# Nanobody substitutions against a bacterial enamine/imine deaminase

Target, a bacterial enamine/imine deaminase: MSKKEILNTDKAPAAIGPYNQAIKAGNTLYVSGQIPLVPETMELISTGVKDEAHQVLKNVEAILSNAGYSFQDVVKASIFLSDMDNFALVNEVYAEYFKEAQPARECVAVKTLPKNVNVEISVIAWKD

Starting nanobody, numbered sequentially along the chain: QVQLVESGGGLVRPGGSLRLSCAASGSLSSLLSVGWYRQAPGKQRELVARITKWGNIVYADSVKGRFTISRDNAKNAVYLQMNSLKPEDTAVYYCNAYEDEFLDDEYWGQGTQVTVSS

The predicted pose of the binder on its target:
Amino acid sequence: MSKKEILNTDKAPAAIGPYNQAIKAGNTLYVSGQIPLVPETMELISTGVKDEAHQVLKNVEAILSNAGYSFQDVVKASIFLSDMDNFALVNEVYAEYFKEAQPARECVAVKTLPKNVNVEISVIAWKD
Amino acid sequence: QVQLVESGGGLVRPGGSLRLSCAASGSLSSLLSVGWYRQAPGKQRELVARITKWGNIVYADSVKGRFTISRDNAKNAVYLQMNSLKPEDTAVYYCNAYEDEFLDDEYWGQGTQVTVSS
């Protein structure tokens, strides 16, 4: 018996590889890392790191909402940056979306992100 | 370098059907995903449907239940079956493909016109 559900929405960037936007396993939702693609056009936001962070979190929000979850249900957030010098700006935006409930979090800088973006965020959400 | 050629566009009355095809110059199996986009006059290009070589499919909400994307490796083509067409579906339809997930190696066809009018 599989208790795994595949979730897709056109309100977030469509998958182009061997992954899904999200997988729900029991009460837990696993959301693929989001980059600042605009869902309708698949074009990148390139107007600054804060604009990138907003688009990333809007994509996360769309995936959560499609599955019946919200940011309050997020228990783990992973933030990947192109440069840790961007952290303060990204954190300012992040705090707007995680205002009322804060998950466990990791934040690291990596050598290269997909499409050379500056921000990628993935989340794990849970609710009973 | 991959060339994508769309065909099957035309004029159709509301409620009618069309089948678009996208032929690739190389092997379709080398493309990770193929999608259909459309652009109506004065509007931004929008996703219609996308299929990966692993069978993941996404449709725009506006076409769900009416359009079907499929992939035929034997004929080296991706199809978009469009049923129950509406005037709002009038647009130029473009085939799009990605060859590599992590590089900006995407390809576009030149487009095929679909016109739905009474």

All structures and effects on binding described here are computed predictions, not measurements.

## Candidate 1: S33D and F102Y

The binder's Ser33 (CDR1) rests against target Ile16, and its Phe102 (CDR3) against target Pro114. Would S33D with F102Y be expected to hurt binding?

Result: Yes, predicted binding suffers, and the starting sequence remains the parent. No reliable pose emerges. Both substitutions add polarity beside nonpolar partners, so either could be responsible.

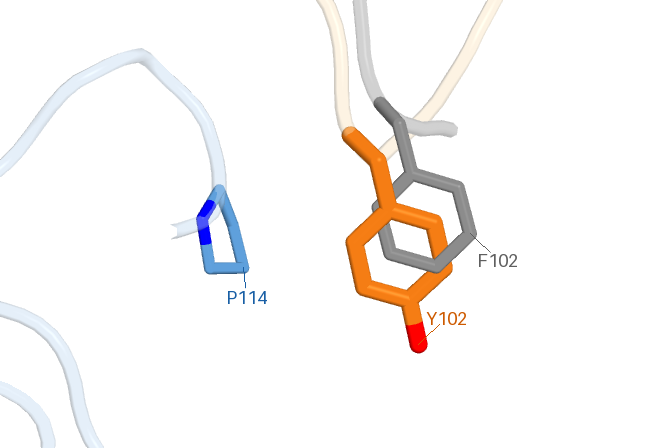
F102Y beside target Pro114, with the old side chain gray, the new one orange and target residues blue, as in all the close-ups. In every panel, a dashed line is a polar contact in that particular model; the text goes by what most predictions agree on, which may be fewer bonds.

## Candidate 2: I57T and E101G

The binder's Ile57 (CDR2) grazes target Asn8, while Glu101 (CDR3) lies against target Gly17 and Tyr19. After I57T and E101G, is predicted binding up, down or flat?

Result: Down, so the parent sequence stays. The complex cannot be placed with confidence. Glycine may give up packing and loosen CDR3, but its effect cannot be separated from that of I57T.

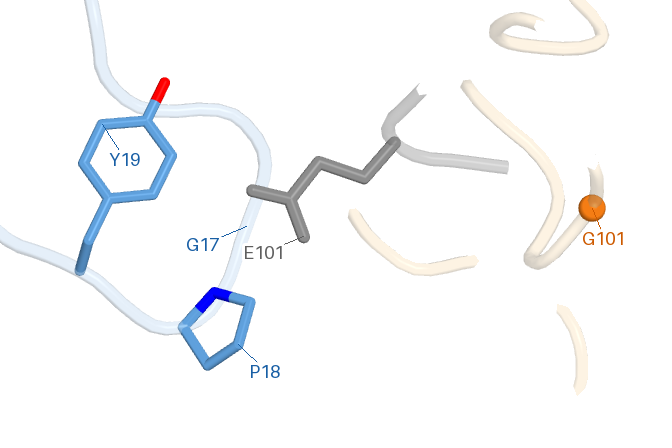
E101G, laid onto the parent's pose, with target Gly17, Pro18 and Tyr19.

## Candidate 3: L32F

The binder's Leu32 (CDR1) makes only glancing contact with target Ile16. Can L32F be regarded as beneficial for predicted engagement?

Result: Yes, it is beneficial in the model, and this becomes the parent sequence. Phe32 only brushes target Ile16 and Gly17. Elsewhere, binder Ile57 gains a backbone hydrogen bond to target Asn8, and binder Glu101 and Leu103 settle against target Ile16 and Met42, respectively. Contacts with target Ala14, Glu40 and Pro114 are lost. The gain may come from repositioned loops more than from the ring itself.

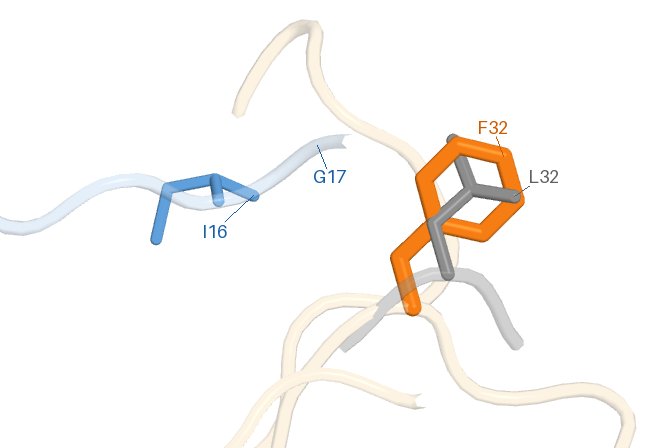
L32F with target Ile16 and Gly17.

## Candidate 4: V58L

The binder's Val58 (CDR2) sits against target Asn8, Thr9 and Asp10. Would the V58L variant be expected to lose grip?

Result: No, its predicted grip tightens, and V58L is carried forward. Leu58 keeps those partners and adds target Ala14, probably because its longer nonpolar side chain reaches farther along the loop.

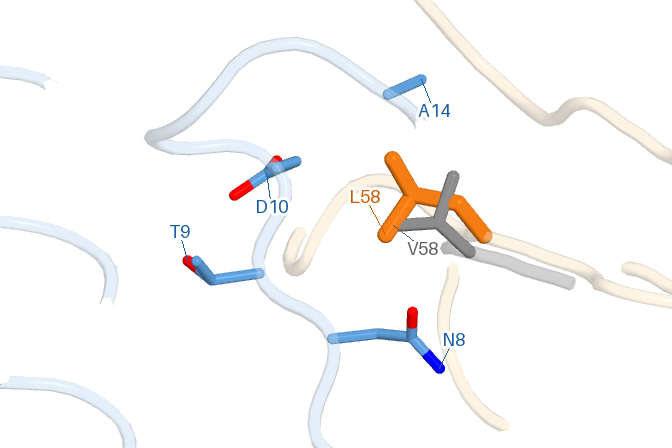
V58L with target Asn8, Thr9, Asp10 and Ala14.

## Candidate 5: F32A and Y98W

The binder's Phe32 skims target Ile16 and Gly17, and Tyr98 (CDR3) leans on target Ile16. For predicted binding, is F32A with Y98W an upgrade or a downgrade?

Result: An upgrade, and both enter the parent sequence. Ala32 still brushes target Ile16, while Trp98 spans target Ile16, Leu37, Met42 and Lys115. In the binder's framework, Tyr37 and Gln44 gain packing on target Met42 and Thr41, and Arg45 forms a salt bridge with target Glu43. Binder Arg50 leaves target Ile16, and Leu58 leaves target Asn8 and Thr9. The broad indole plausibly covers more nonpolar surface, though neither substitution is tested alone.

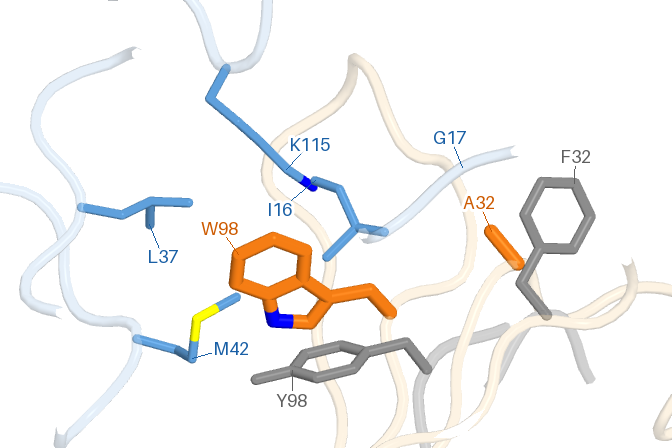
Y98W and F32A with target Ile16, Gly17, Leu37, Met42 and Lys115.

## Candidate 6: T52G and D104R

The binder's Thr52 (CDR2) presses on target Ile16, and Asp104 (CDR3) just reaches target Lys115. In what direction, if any, would T52G and D104R move predicted binding?

Result: Steeply downward, and neither is kept. Neither new residue holds a stable contact. Binder Asn56 gains hydrogen bonds to the backbone of target Ala15 and Gly17, but framework contacts with target Glu40, Thr41 and Met42 disappear. Lost packing at Ile16 and a positive charge near Lys115 are both plausible causes.

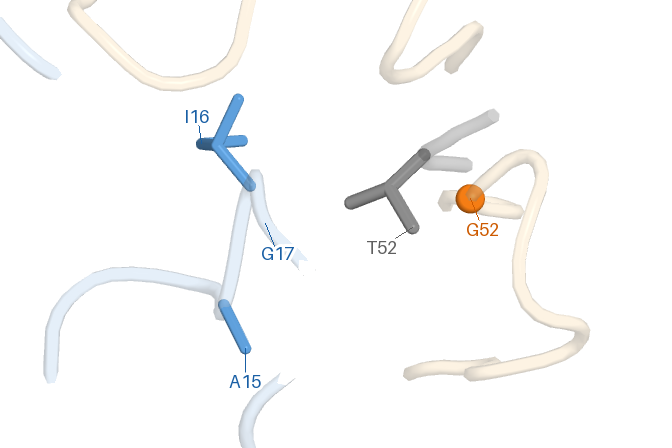
T52G with target Ala15, Ile16 and Gly17.

## Candidate 7: S33T and W98Y

The binder's Ser33 now lightly touches target Ile16, while Trp98 contacts target Ile16, Leu37, Met42 and Lys115. If S33T and W98Y were made, would modelled binding suffer?

Result: Yes, it suffers badly in the model, and the parent sequence stands. There is no dependable pose. Tyrosine may cover too little of this patch, or threonine's extra methyl may crowd its neighbors.

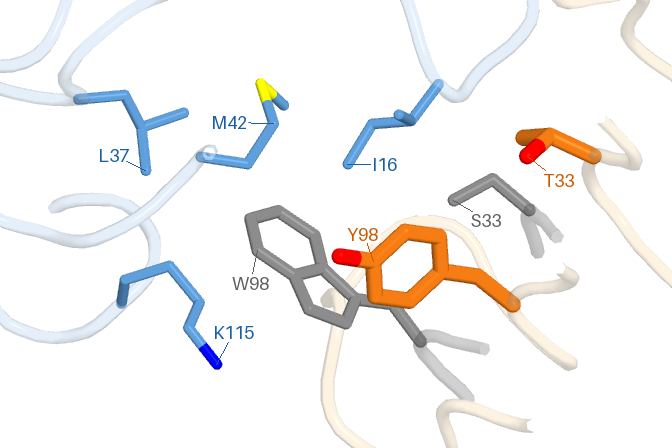
W98Y and S33T with target Ile16, Leu37, Met42 and Lys115.

## Candidate 8: R50K and Y59Q

In the binder's CDR2, Arg50 rests on target Ala14 and Tyr59 grazes target Asp10. Up, down or flat: where does predicted binding go with R50K and Y59Q?

Result: Far down, so both are dropped. Lys50 and Gln59 retain the same partners, and the contacts do not explain the loss.

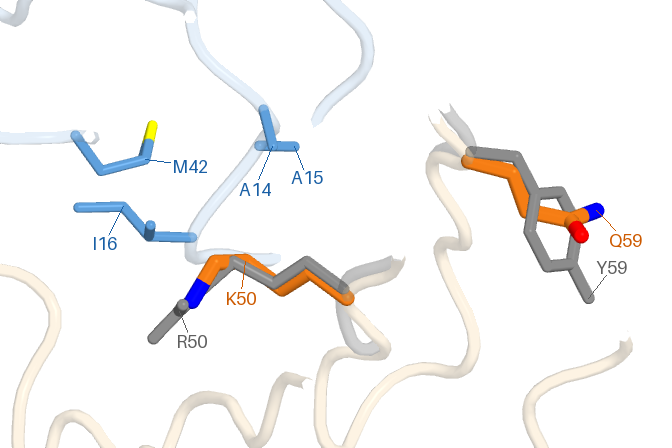
R50K and Y59Q with target Ala14, Ala15, Ile16 and Met42.

## Candidate 9: E101F

The binder's Glu101 lies against target Ile16 and Gly17. Is E101F predicted to benefit engagement?

Result: No, it is strongly detrimental in the model, and Glu101 stays. Phe101 contacts target Ile16 and Lys115 but leaves Gly17. Binder Leu58 regains target Asn8 and Thr9, yet binder Asp100 and Phe102 lose their backbone hydrogen bonds with target Lys115. The ring may push CDR3 out of alignment, and it also removes a negative charge near that lysine.

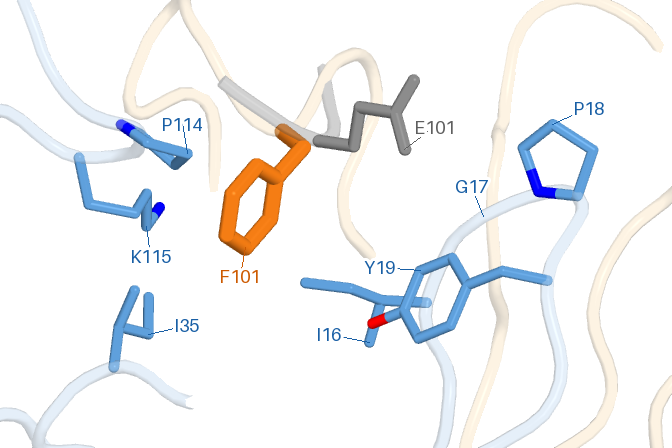
E101F with target Ile16, Gly17, Pro18, Tyr19, Ile35, Pro114 and Lys115.

## Candidate 10: I57W

The binder's Ile57 has only a light contact with target Asn8. Would I57W loosen the modelled grip?

Result: No, the predicted grip stays about the same, and the parent sequence is retained. Trp57 also just brushes target Asn8, suggesting that the added bulk points away from the interface.

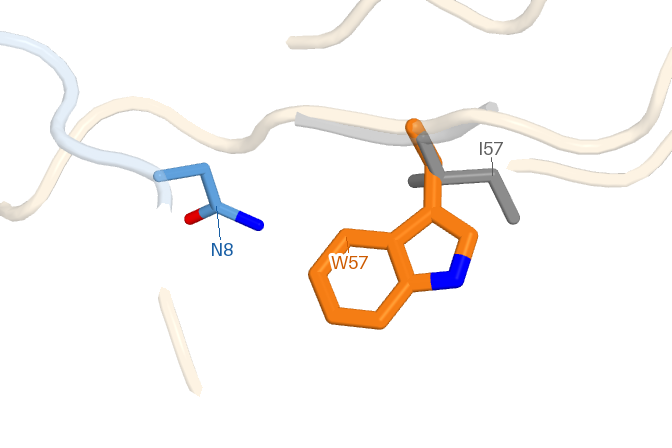
I57W beside target Asn8.

## Candidate 11: W54L

The binder's Trp54 (CDR2) covers target Gly17 and Pro18. Is W54L a predicted upgrade or downgrade for binding?

Result: A large downgrade, so Trp54 remains. Leu54 only grazes target Pro18. Binder Thr52 picks up target Ala15, while binder Trp98 loses target Leu37. A flat ring probably suits the exposed glycine backbone and proline better than a small branched side chain does.

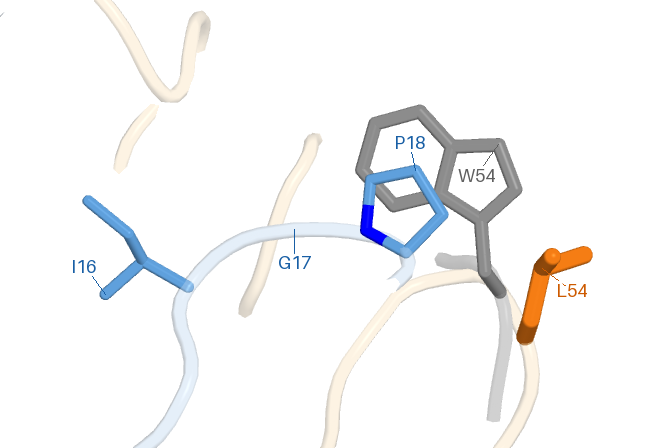
W54L with target Ile16, Gly17 and Pro18.

## Candidate 12: W54L and L103T

The binder's Trp54 lies over target Gly17 and Pro18, and Leu103 (CDR3) makes a backbone hydrogen bond with target Lys115. Which way, if any, would W54L with L103T move predicted binding?

Result: Downward, leaving the parent sequence unchanged. Leu54 rests on target Pro18 but misses Gly17, binder Thr52 again gains target Ala15, and Thr103 preserves the hydrogen bond. The decline is milder than with W54L alone, so L103T may compensate somewhat, though the contacts do not show how.

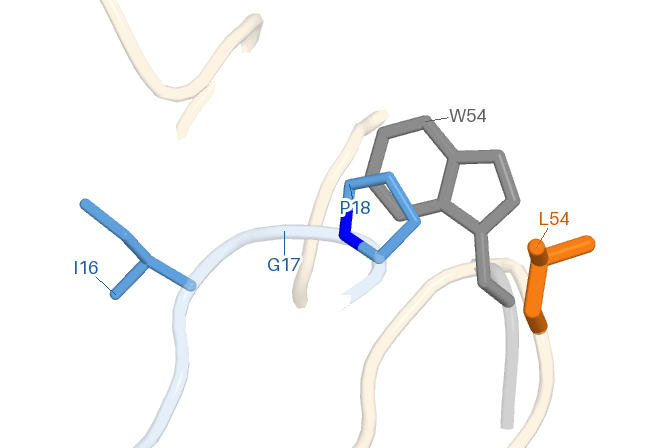
W54L in this double variant, with target Ile16, Gly17 and Pro18.

## Candidate 13: N56H and D100N

The binder's Asn56 (CDR2) hydrogen-bonds to target Asn20 and the backbone of target Tyr19. Its Asp100 (CDR3) makes a backbone hydrogen bond with target Lys115. Would N56H and D100N be expected to impair binding?

Result: Yes, predicted binding weakens, and neither is adopted. His56 trades its hydrogen bonds for packing on target Pro18, while Asn100 keeps its bond. The lost bonds are a likely cause, but removing a negative charge near Lys115 could also matter.

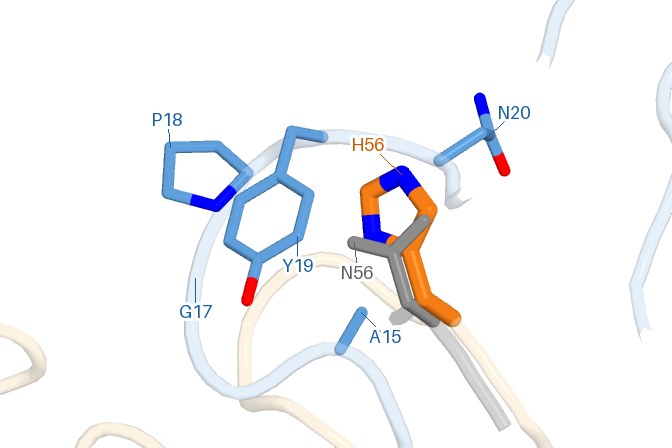
N56H with target Ala15, Gly17, Pro18, Tyr19 and Asn20.

## Candidate 14: T52P and L58N

The binder's Thr52 sits against target Ile16, and Leu58 against target Asp10 and Ala14. With T52P and L58N, is modelled binding up, down or flat?

Result: Sharply down, and the parent sequence stays. No trustworthy pose is found. Proline may distort CDR2, and asparagine puts a polar group where nonpolar packing appeared useful.

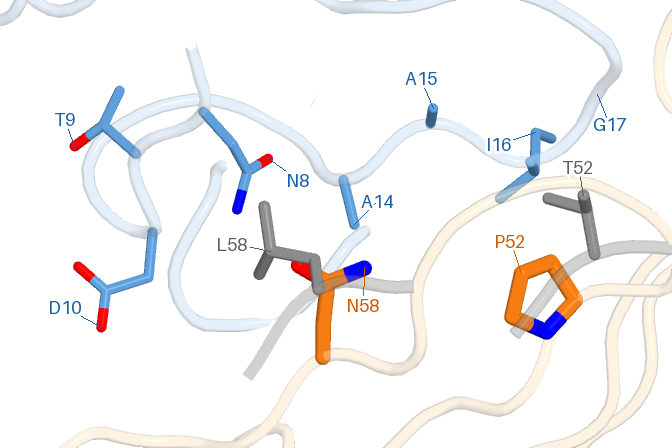
L58N and T52P with target Asn8 to Asp10 and Ala14 to Gly17.

## Candidate 15: W54F

The binder's Trp54 spans target Gly17 and Pro18. Can W54F be considered beneficial for predicted engagement?

Result: No, the model finds it detrimental, and it is not kept. Phe54 holds target Pro18 but loses Gly17. It fares better than leucine alone, suggesting that an aromatic face helps but that covering both residues takes the larger indole.

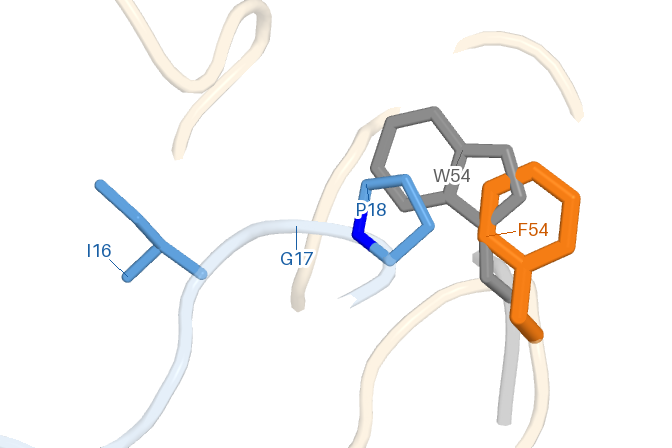
W54F with target Ile16, Gly17 and Pro18.

## Candidate 16: N56W and W98Y

The binder's Asn56 hydrogen-bonds with target Tyr19 and Asn20, while Trp98 meets target Ile16, Leu37, Met42 and Lys115. Would a variant with N56W and W98Y be expected to lose grip?

Result: Yes, its predicted grip loosens greatly, and both are discarded. Its pose is uncertain. Trp56 may be too bulky for a polar site. Both candidates carrying W98Y fare poorly, but each has a second substitution that could be responsible.

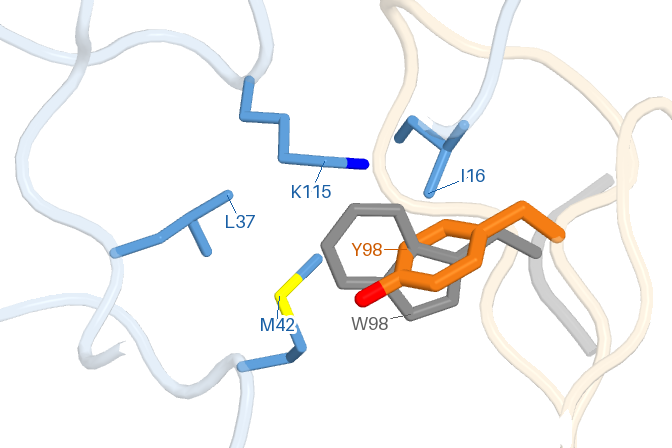
W98Y with target Ile16, Leu37, Met42 and Lys115.

## Candidate 17: Y59H and E99K

The binder's Tyr59 skims target Asp10, and Glu99 (CDR3) has no lasting target contact. For predicted binding, are Y59H and E99K an upgrade or a downgrade?

Result: An upgrade, and both are carried forward. His59 still only grazes target Asp10, and Lys99 makes no stable contact. Binder Thr52 gains packing on target Gly17. The effect may be indirect, and the contacts cannot assign it to either substitution.

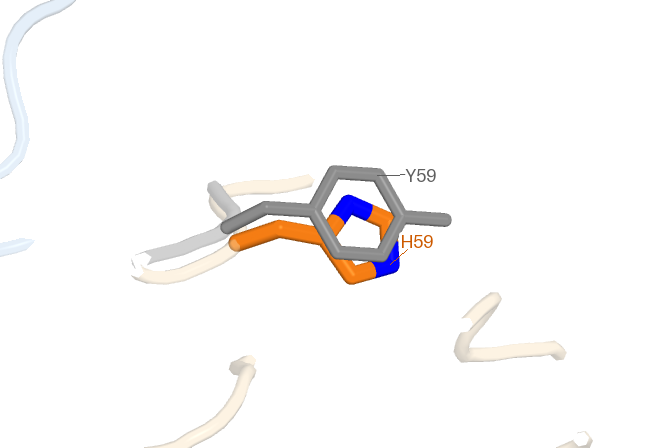
Y59H, with no target residue close enough to be drawn.

## What this target wants from a binder

Candidate 17 is the best overall, carrying L32A, V58L, Y59H, Y98W and E99K relative to the start. Its modelled interface is confident, and its predicted binding is far better than the starting nanobody's.

Final sequence: QVQLVESGGGLVRPGGSLRLSCAASGSLSSLASVGWYRQAPGKQRELVARITKWGNILHADSVKGRFTISRDNAKNAVYLQMNSLKPEDTAVYYCNAWKDEFLDDEYWGQGTQVTVSS

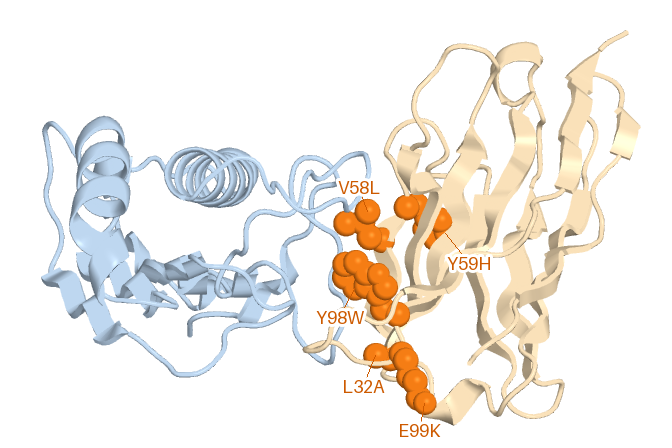
The final complex, with the target pale blue, the binder pale orange and side chains that differ from the start as orange spheres.

The predictions favor close coverage of the target loop from Ala14 to Tyr19. Binder position 54 prefers tryptophan over target Gly17 and Pro18, and position 58 prefers leucine to valine beside target Asp10 and Ala14. On less direct evidence, the binder does best keeping Arg50 on target Ala14, Thr52 on target Ile16 and Gly17, and the small, polar Asn56 bonded to the backbone of target Tyr19.

In CDR3, the predictions favor Glu101 against target Ile16 and a loop shape that lets binder Asp100, Phe102 and Leu103 make backbone hydrogen bonds with target Lys115. Tryptophan appears preferable at binder position 98, though it is never tested alone and finally packs only on Lys115.

The binder's framework also contributes, although it is never varied. Its Tyr37, Gln44 and Leu47 meet target Met42, Thr41 and Glu40, respectively, and its Asp61 forms a salt bridge with target Lys11 despite lying near the like-charged target Asp10.

The predictions argue against shrinking binder Trp54 or placing phenylalanine at 101, and added bulk at 57 brings no evident gain. From paired substitutions only, they also discourage glycine or proline at 52, large rings at 56 and the loss of negative charge near target Lys115.